# Redesigning a nanobody against methionine--tRNA ligase

The target is methionine--tRNA ligase from Lactobacillales, possibly a single domain of it.

Target sequence: MTFEEILPGLKAKKKYVRTGWGGAENYIQLFDSIEQNGVTLDVTPYFLINVSGEGEGFSMWSPTPCDVLANDWVEVHD

Starting nanobody, numbered sequentially along the chain: QVQLQESGGGLVQPGGSLRLSCAASGFTVSENFVSWVRQAPGEGREWVSSISPKRGLIYYADSVKGRFTIARDNVKNTLYLLMDSLKSDDTAVYYCAKAEGKTFYVEEFNYWGQGTQVTVSS

A model of the two together, with the target as the first chain:
């Protein structure tokens, strides 16, 4: 899939990865809220990337021009 | 010694279903990135589906999404591919495969089974 084709799914909080990422990248996902002390707070939408390694974690992610133009996006399922 | 052996292939009518099995030895399926790959007659190898170690994140090629299901059985140390709504374009030899690490690129896979033939009659 292209980035244009996955964007509706990202807005629905679905997870996606590029098949060209051969490293520790598991998926990207859109976030627009955080939880603090049991309260959900809305935030300006942003992407995080989930990464494996010595520990599993999330980092801020922004698409490069190559990511925006890529056609190797696939949906990730739990 | 890593070994992979596929089974469950056969002749099926369009719209039919089939379950492929991949018996693994020499490694634990649930602790490895393991994949299904297919090769249609006269074509190159095409990545089909993968499952990640432990938490089991699942990936499908666009050509099979919504029709195929990957699964694993940790007790039997076996990888499965459940194929529904089969089409003539799905006719291929199906392999299970892995590399030392994560990859979707078939040229990077180091370990392959012998393959099992799936034929979808027109």

Every structure and every effect on binding described here comes from computation, with no experiment behind it.

## Round 1: F104H

With F104H in CDR3, predicted affinity falls sharply. The binder's Phe104 rests against Thr19 in a target loop, while the histidine variant cannot be placed reliably on the target. A smaller, more polar ring probably makes a poor substitute for that nonpolar contact. The starting design remains the parent, the best design so far and the basis for the next round.

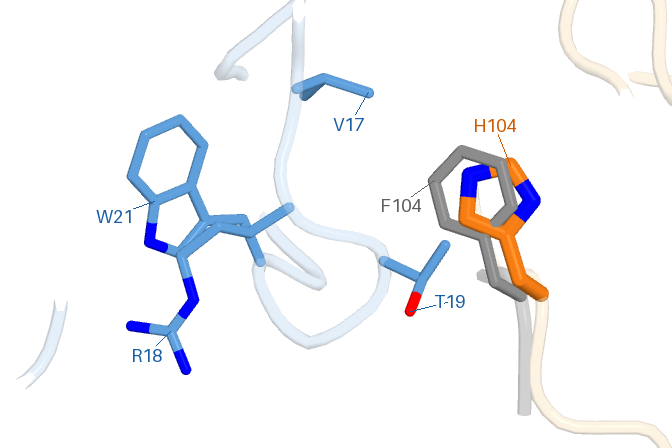
F104H near target Val17, Arg18, Thr19 and Trp21, with the old side chain in gray, the new one in orange and target residues in blue. Here and below, any dashes link polar atoms that lie close in one sampled model; only those that persist from model to model count as bonds in the text.

## Round 2: G56Y/Y105D

G56Y/Y105D scores below the parent and is dropped. In the parent, Gly56 of CDR2 only grazes target His77 and Asp78, and Tyr105 of CDR3 lies against target Gly20. The variant has no dependable bound structure, so contacts cannot show whether the added bulk or the new negative charge is responsible.

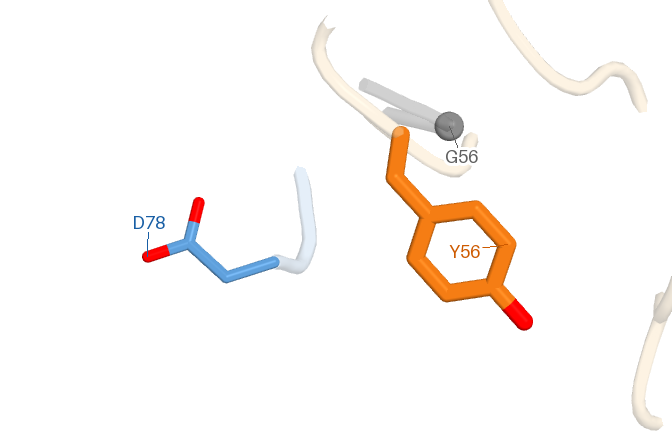
G56Y beside target Asp78.

## Round 3: R55Y/G56S

The CDR2 pair R55Y/G56S gives a poorer predicted binder, so the parent stays. Its Arg55 hydrogen-bonds to target Tyr27 and Asn50 and forms a salt bridge with target Glu56, despite sitting near the target's positive Lys15. Tyrosine cannot supply that charge pairing, which may explain the decline, though the variant's placement is uncertain.

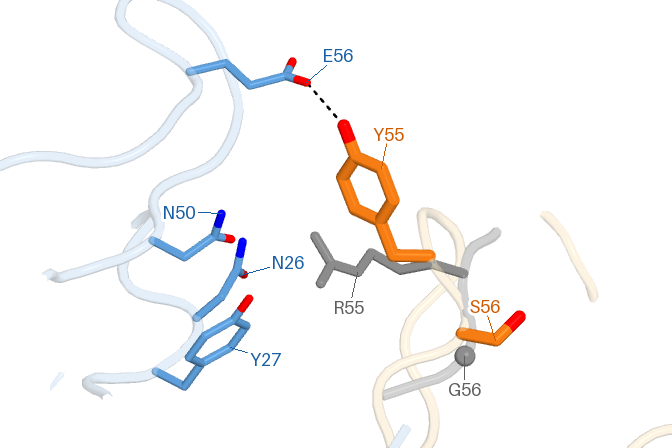
R55Y/G56S with target Asn26, Tyr27, Asn50 and Glu56.

## Round 4: R55H/K102S

Predicted binding is much weaker with R55H/K102S, and neither substitution is kept. Along with Arg55, the binder gives up CDR3's Lys102, which hydrogen-bonds to the backbone of target Glu25. No clear binding mode emerges. Shorter, largely uncharged side chains may fail to reach the same partners.

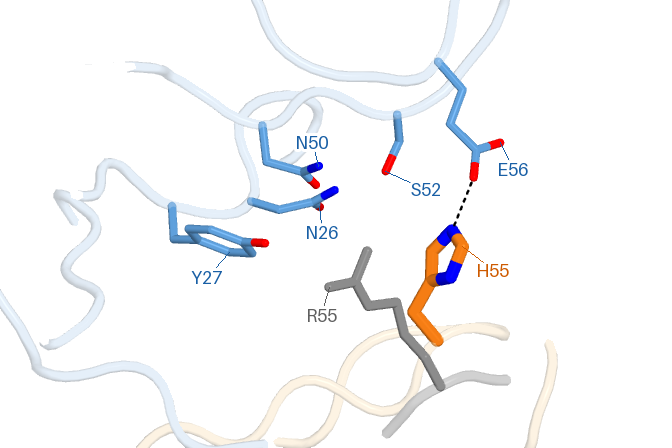
R55H among target Asn26, Tyr27, Asn50, Ser52 and Glu56.

## Round 5: I58N

I58N in CDR2 leaves predicted affinity about the same, and the parent is retained. Both isoleucine and asparagine lean on target His77 and share a backbone-to-backbone hydrogen bond with it, which plausibly explains the tolerance. The binder's framework Lys65 loses its packing and salt bridge with target Glu75 at no evident net cost.

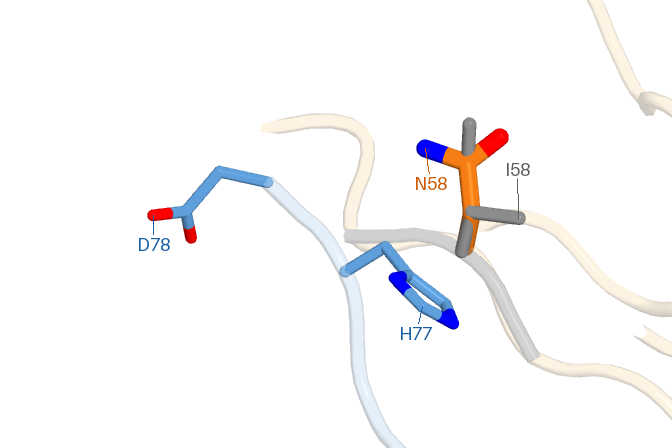
I58N next to target His77 and Asp78.

## Round 6: R55Y/K102Y

R55Y/K102Y scores far below the parent and is set aside. It replaces the same binder residues as round 4, those reaching target Glu56 and Glu25, and again yields no trustworthy complex. Large aromatic rings fare poorly too, suggesting that charge or flexibility matters more than size at one or both positions.

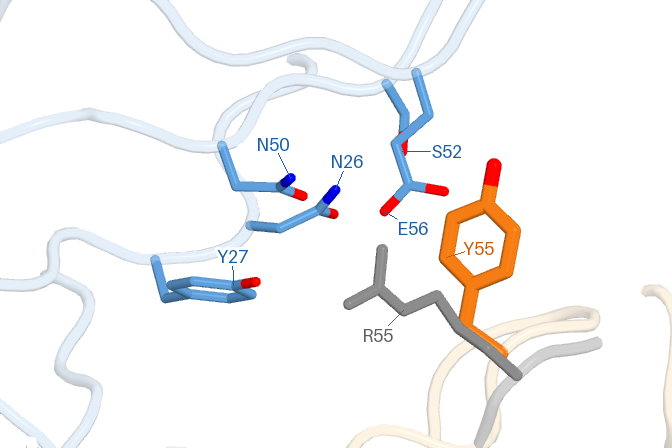
R55Y, laid onto the parent's pose, with target Asn26, Tyr27, Asn50, Ser52 and Glu56.

## Round 7: Y59F/Y105K

Predicted affinity rises with Y59F/Y105K, which becomes the parent. In CDR2, Phe59 keeps tyrosine's contacts with target Val17 and Val76, a nonpolar patch with little apparent use for a hydroxyl. In CDR3, Lys105 still lies against target Gly20 and adds a hydrogen bond to its backbone.

Elsewhere, the binder's framework Trp47 gains contact with target Thr19, and its Phe104 with target Val17. Either substitution, or both, could account for the gain.

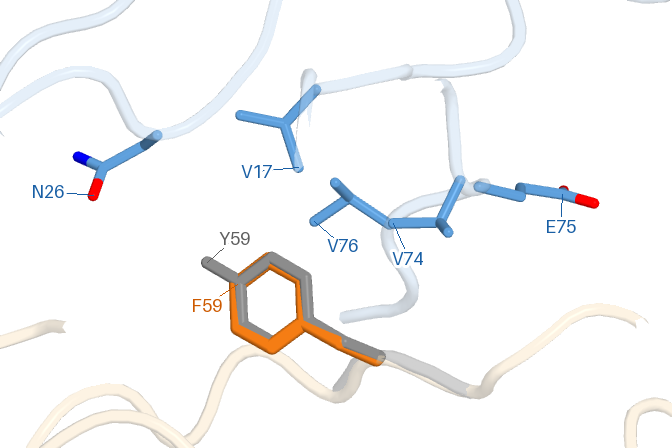
Y59F with target Val17, Asn26, Val74, Glu75 and Val76.

## Round 8: G56L/F59W

G56L/F59W is a far poorer predicted binder than the new parent and is discarded. Both substitutions enlarge CDR2, where Gly56 skims target His77 and Asp78 and Phe59 sits on target Val17 and Val76. Crowding is a reasonable guess, but there is no reliable structure to confirm it.

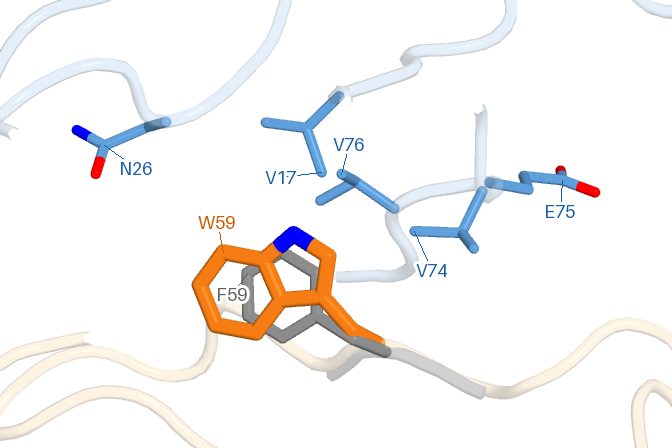
F59W near target Val17, Asn26, Val74, Glu75 and Val76.

## Round 9: R55K

R55K scores about level with the parent, so arginine stays. The binder's Lys55 keeps the salt bridge to target Glu56, while losing both the hydrogen bond to target Tyr27 and the close approach to the like-charged target Lys15. Those changes may offset each other, or positive charge may be what chiefly counts here.

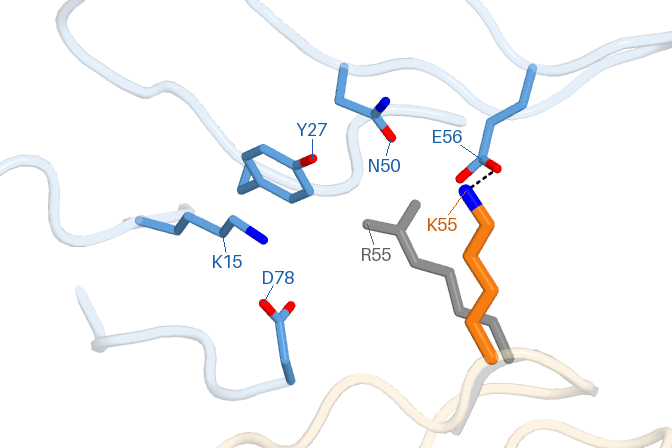
R55K with target Lys15, Tyr27, Asn50, Glu56 and Asp78.

## Round 10: I58K/G101T

With I58K/G101T, predicted binding is stronger, and both substitutions carry forward. The binder's Lys58 preserves the backbone pairing with target His77 and trades isoleucine's packing there for a hydrogen bond to the backbone of target Asp78. A positive side chain may suit this acidic end of the target sequence. CDR3 position 101 makes no lasting target contact as glycine or threonine, though an effect on loop shape cannot be excluded.

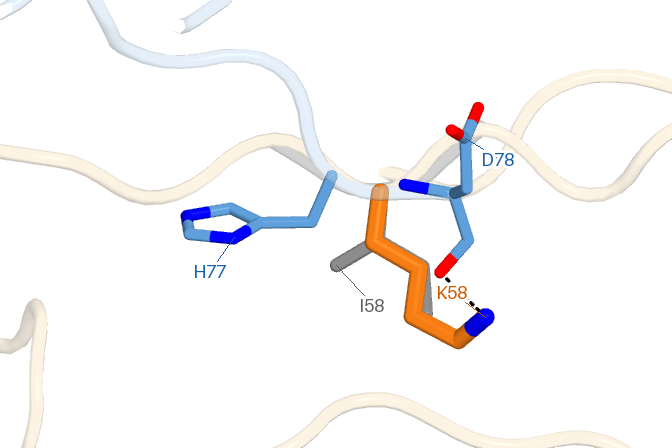
I58K beside target His77 and Asp78.

## Round 11: R55Y/L57F

Predicted affinity falls steeply with R55Y/L57F, leaving the parent in place. The binder's Arg55, which in this parent hydrogen-bonds to target Asn50, gives way to a tyrosine that simply rests against target Glu56. Nearby in CDR2, Phe57 keeps leucine's contacts with target Asn26, Tyr27 and Val76 but loses Asp78.

Binder Trp47 also loses its packing against target Thr19, as does binder Lys105 against target Gly20. The new rings may therefore disturb how the whole nanobody sits.

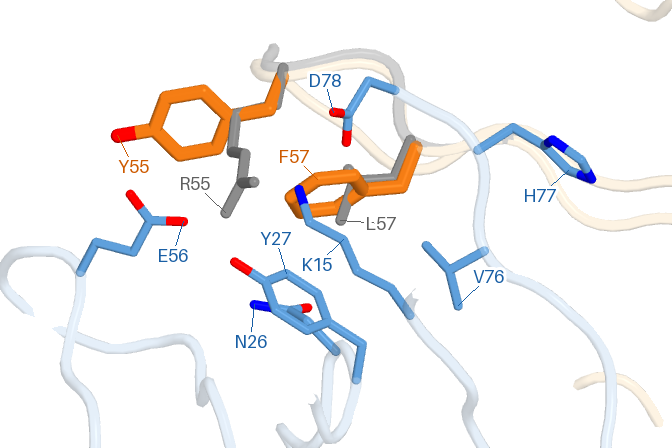
R55Y/L57F with target Lys15, Asn26, Tyr27, Glu56, Val76, His77 and Asp78.

## Round 12: F59W/F104N

F59W/F104N scores far below the parent and goes no further. It alters the binder's contacts with target Val17 and Val76 (through Phe59) and Thr19 (through Phe104), and no convincing complex results. The outcome echoes rounds 1 and 8, so either the larger ring or the polar amide could be costly.

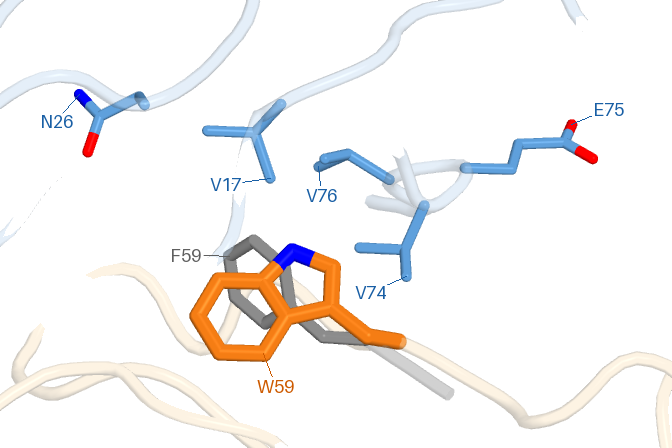
F59W alongside target Val17, Asn26, Val74, Glu75 and Val76.

## Round 13: L57Y/K58G

L57Y/K58G makes a poorer predicted binder and is not adopted. The binder's Tyr57 retains leucine's partners and adds packing and a hydrogen bond with target Glu56. Its Gly58 keeps the backbone bond to target His77 but loses the bond to Asp78.

Farther off, binder Tyr60 and Lys65 gain contacts with target Glu75, and binder Lys102 with target Gly23. Against that, the binder loses Trp47's packing on target Thr19, Lys105's on Gly20 and Arg55's hydrogen bond to Asn50. These mixed changes do not clearly explain the decline.

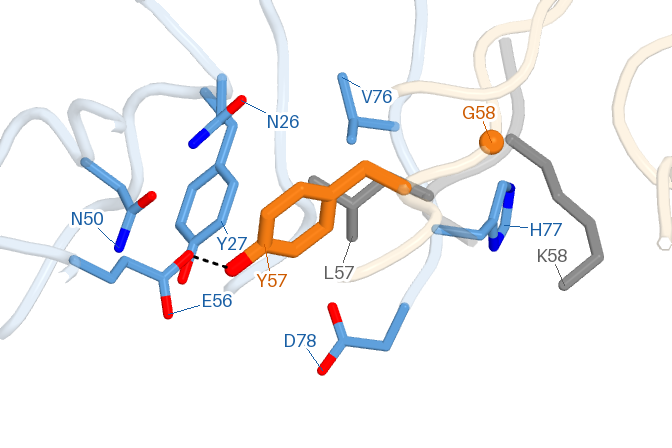
L57Y/K58G with target Asn26, Tyr27, Asn50, Glu56, Val76, His77 and Asp78.

## Round 14: R55L/F104S

Predicted binding is far weaker for R55L/F104S, and the parent stands. Leucine's side chain cannot make Arg55's hydrogen bond to target Asn50, and serine offers target Thr19 little of Phe104's surface. Both losses are plausible causes, but how this variant would sit is unresolved.

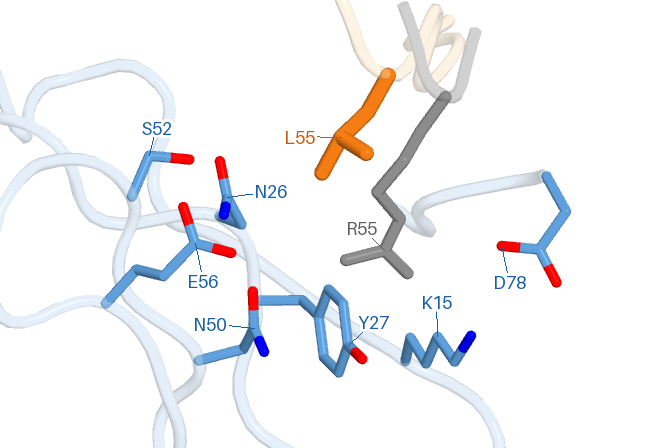
R55L among target Lys15, Asn26, Tyr27, Asn50, Ser52, Glu56 and Asp78.

## Round 15: K58Y/F104T

K58Y/F104T brings a large fall in predicted affinity and is dropped. The binder gives up the lysine that bonds to target Asp78 and the ring that covers target Thr19, and it finds no well-defined position. Losing Phe104 was enough for a large fall in round 1, so this says little about tyrosine at binder position 58.

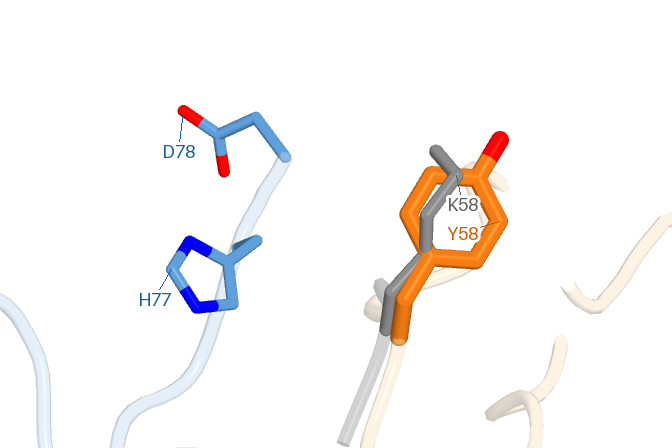
K58Y next to target His77 and Asp78.

## Round 16: L57Q

L57Q is a better predicted binder and takes over as parent. The binder's Gln57 stays against target Val76, gives up leucine's packing with target Asn26 and Tyr27, and now hydrogen-bonds to target Asp78. Glutamine seems to suit this mixed surface, offering a carbon stem to the valine and an amide to the aspartate.

Binder Lys102 also gains packing with target Gly23 and a hydrogen bond to target Asn26. The improvement comes even though binder Arg55 and Lys58 lose their hydrogen bonds to target Asn50 and Asp78, respectively.

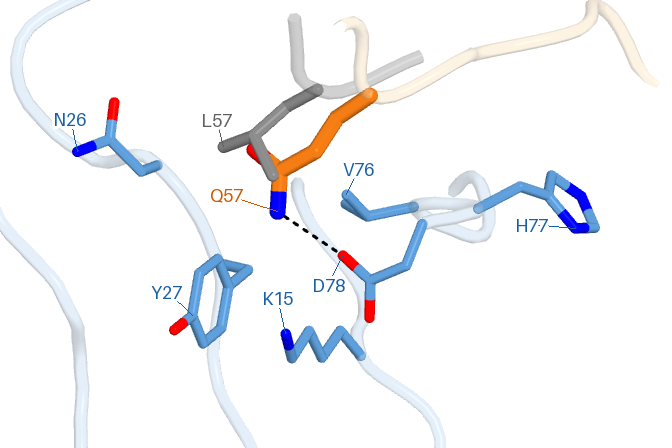
L57Q with target Lys15, Asn26, Tyr27, Val76, His77 and Asp78.

## Round 17: G56K/F59L

G56K/F59L scores far below this parent and is rejected. The binder's Lys56 only brushes target His77 and Asp78, adding little to glycine's faint contact. Its Leu59 holds target Val76 but loses Val17, while its Gln57 picks up target Tyr27. Thinner coverage of the valine patch is a possible cause, although the lysine may contribute.

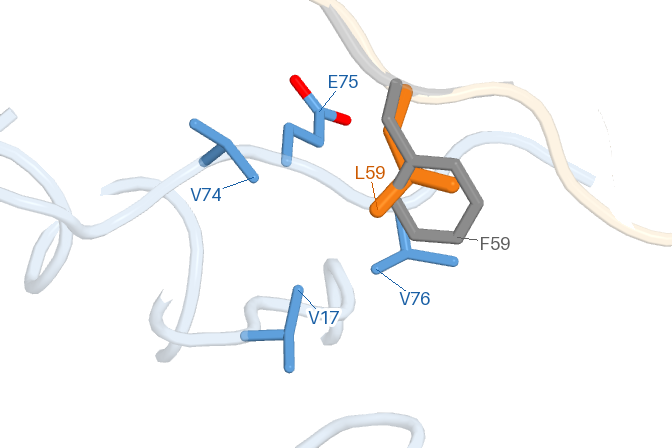
F59L near target Val17, Val74, Glu75 and Val76.

## Round 18: G56S/F59M

Predicted binding is essentially unchanged by G56S/F59M, so the parent is kept. The binder's Ser56 makes only glancing contact with target His77 and Asp78. Its Met59 loses target Val17 but reaches Val74 as well as Val76, which may compensate in a way leucine does not. Binder Gln57 again gains target Tyr27, and binder Lys65 leaves target Met1.

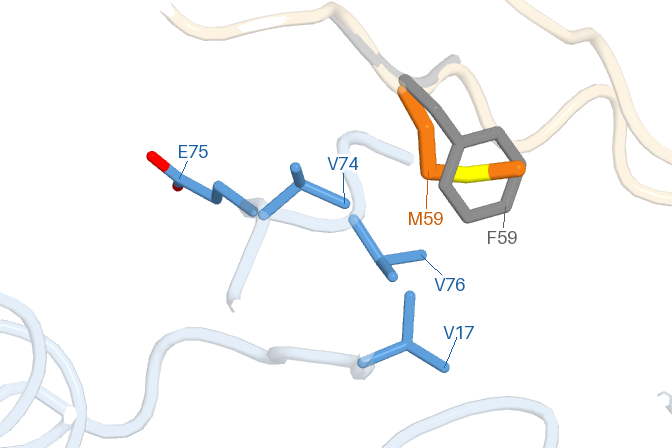
F59M near target Val17, Val74, Glu75 and Val76.

## The final design

The best design is the one from round 16, carrying L57Q/I58K/Y59F/G101T/Y105K. It is a far better predicted binder than the starting nanobody, and its interface is modelled with confidence.

Final sequence: QVQLQESGGGLVQPGGSLRLSCAASGFTVSENFVSWVRQAPGEGREWVSSISPKRGQKFYADSVKGRFTIARDNVKNTLYLLMDSLKSDDTAVYYCAKAETKTFKVEEFNYWGQGTQVTVSS

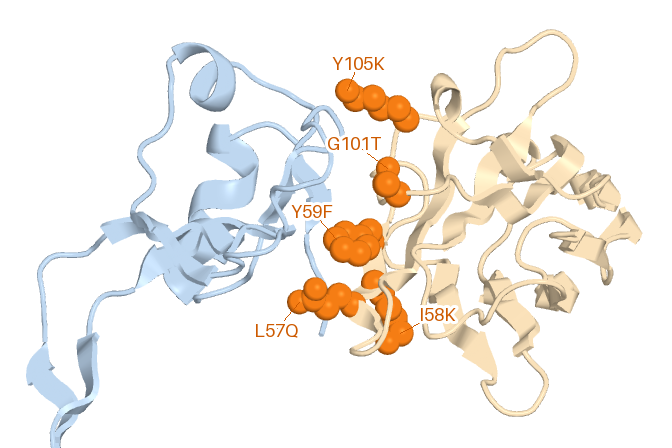
The whole final complex, with the target in pale blue, the binder in pale orange and side chains that differ from the start as orange spheres.

## What this target wants from a binder

The predictions favor nonpolar cover for target Val17, Thr19, Val74 and Val76, supplied by binder Trp47, Phe59 and Phe104. Phe104 is worth keeping, since every variant with a smaller, more polar residue there scores far lower. Binder position 59 suits phenylalanine and appears to tolerate methionine. Tryptophan and leucine fare badly, though only tested alongside other substitutions.

Around that patch, the predictions favor long polar side chains. Binder Gln57, the only gain traced to a single substitution, spans target Val76 and Asp78. Binder position 58 pairs with target His77 through its backbone and accepts isoleucine, asparagine or lysine. The binder's Lys102 and Lys105 hydrogen-bond to the target stretch from Gly20 to Asn26. From the framework, Tyr60 meets target His77, and Asp62 and Lys65 meet target Met1.

Binder position 55 does best as arginine or lysine, even though Arg55 is not among the final interface contacts. Variants that remove this charge, replace Lys102, or put a large residue at binder position 56 or an aromatic ring at 57 all have weaker predicted binding. The predictions favor avoiding these changes, with the caution that each comes paired with another substitution.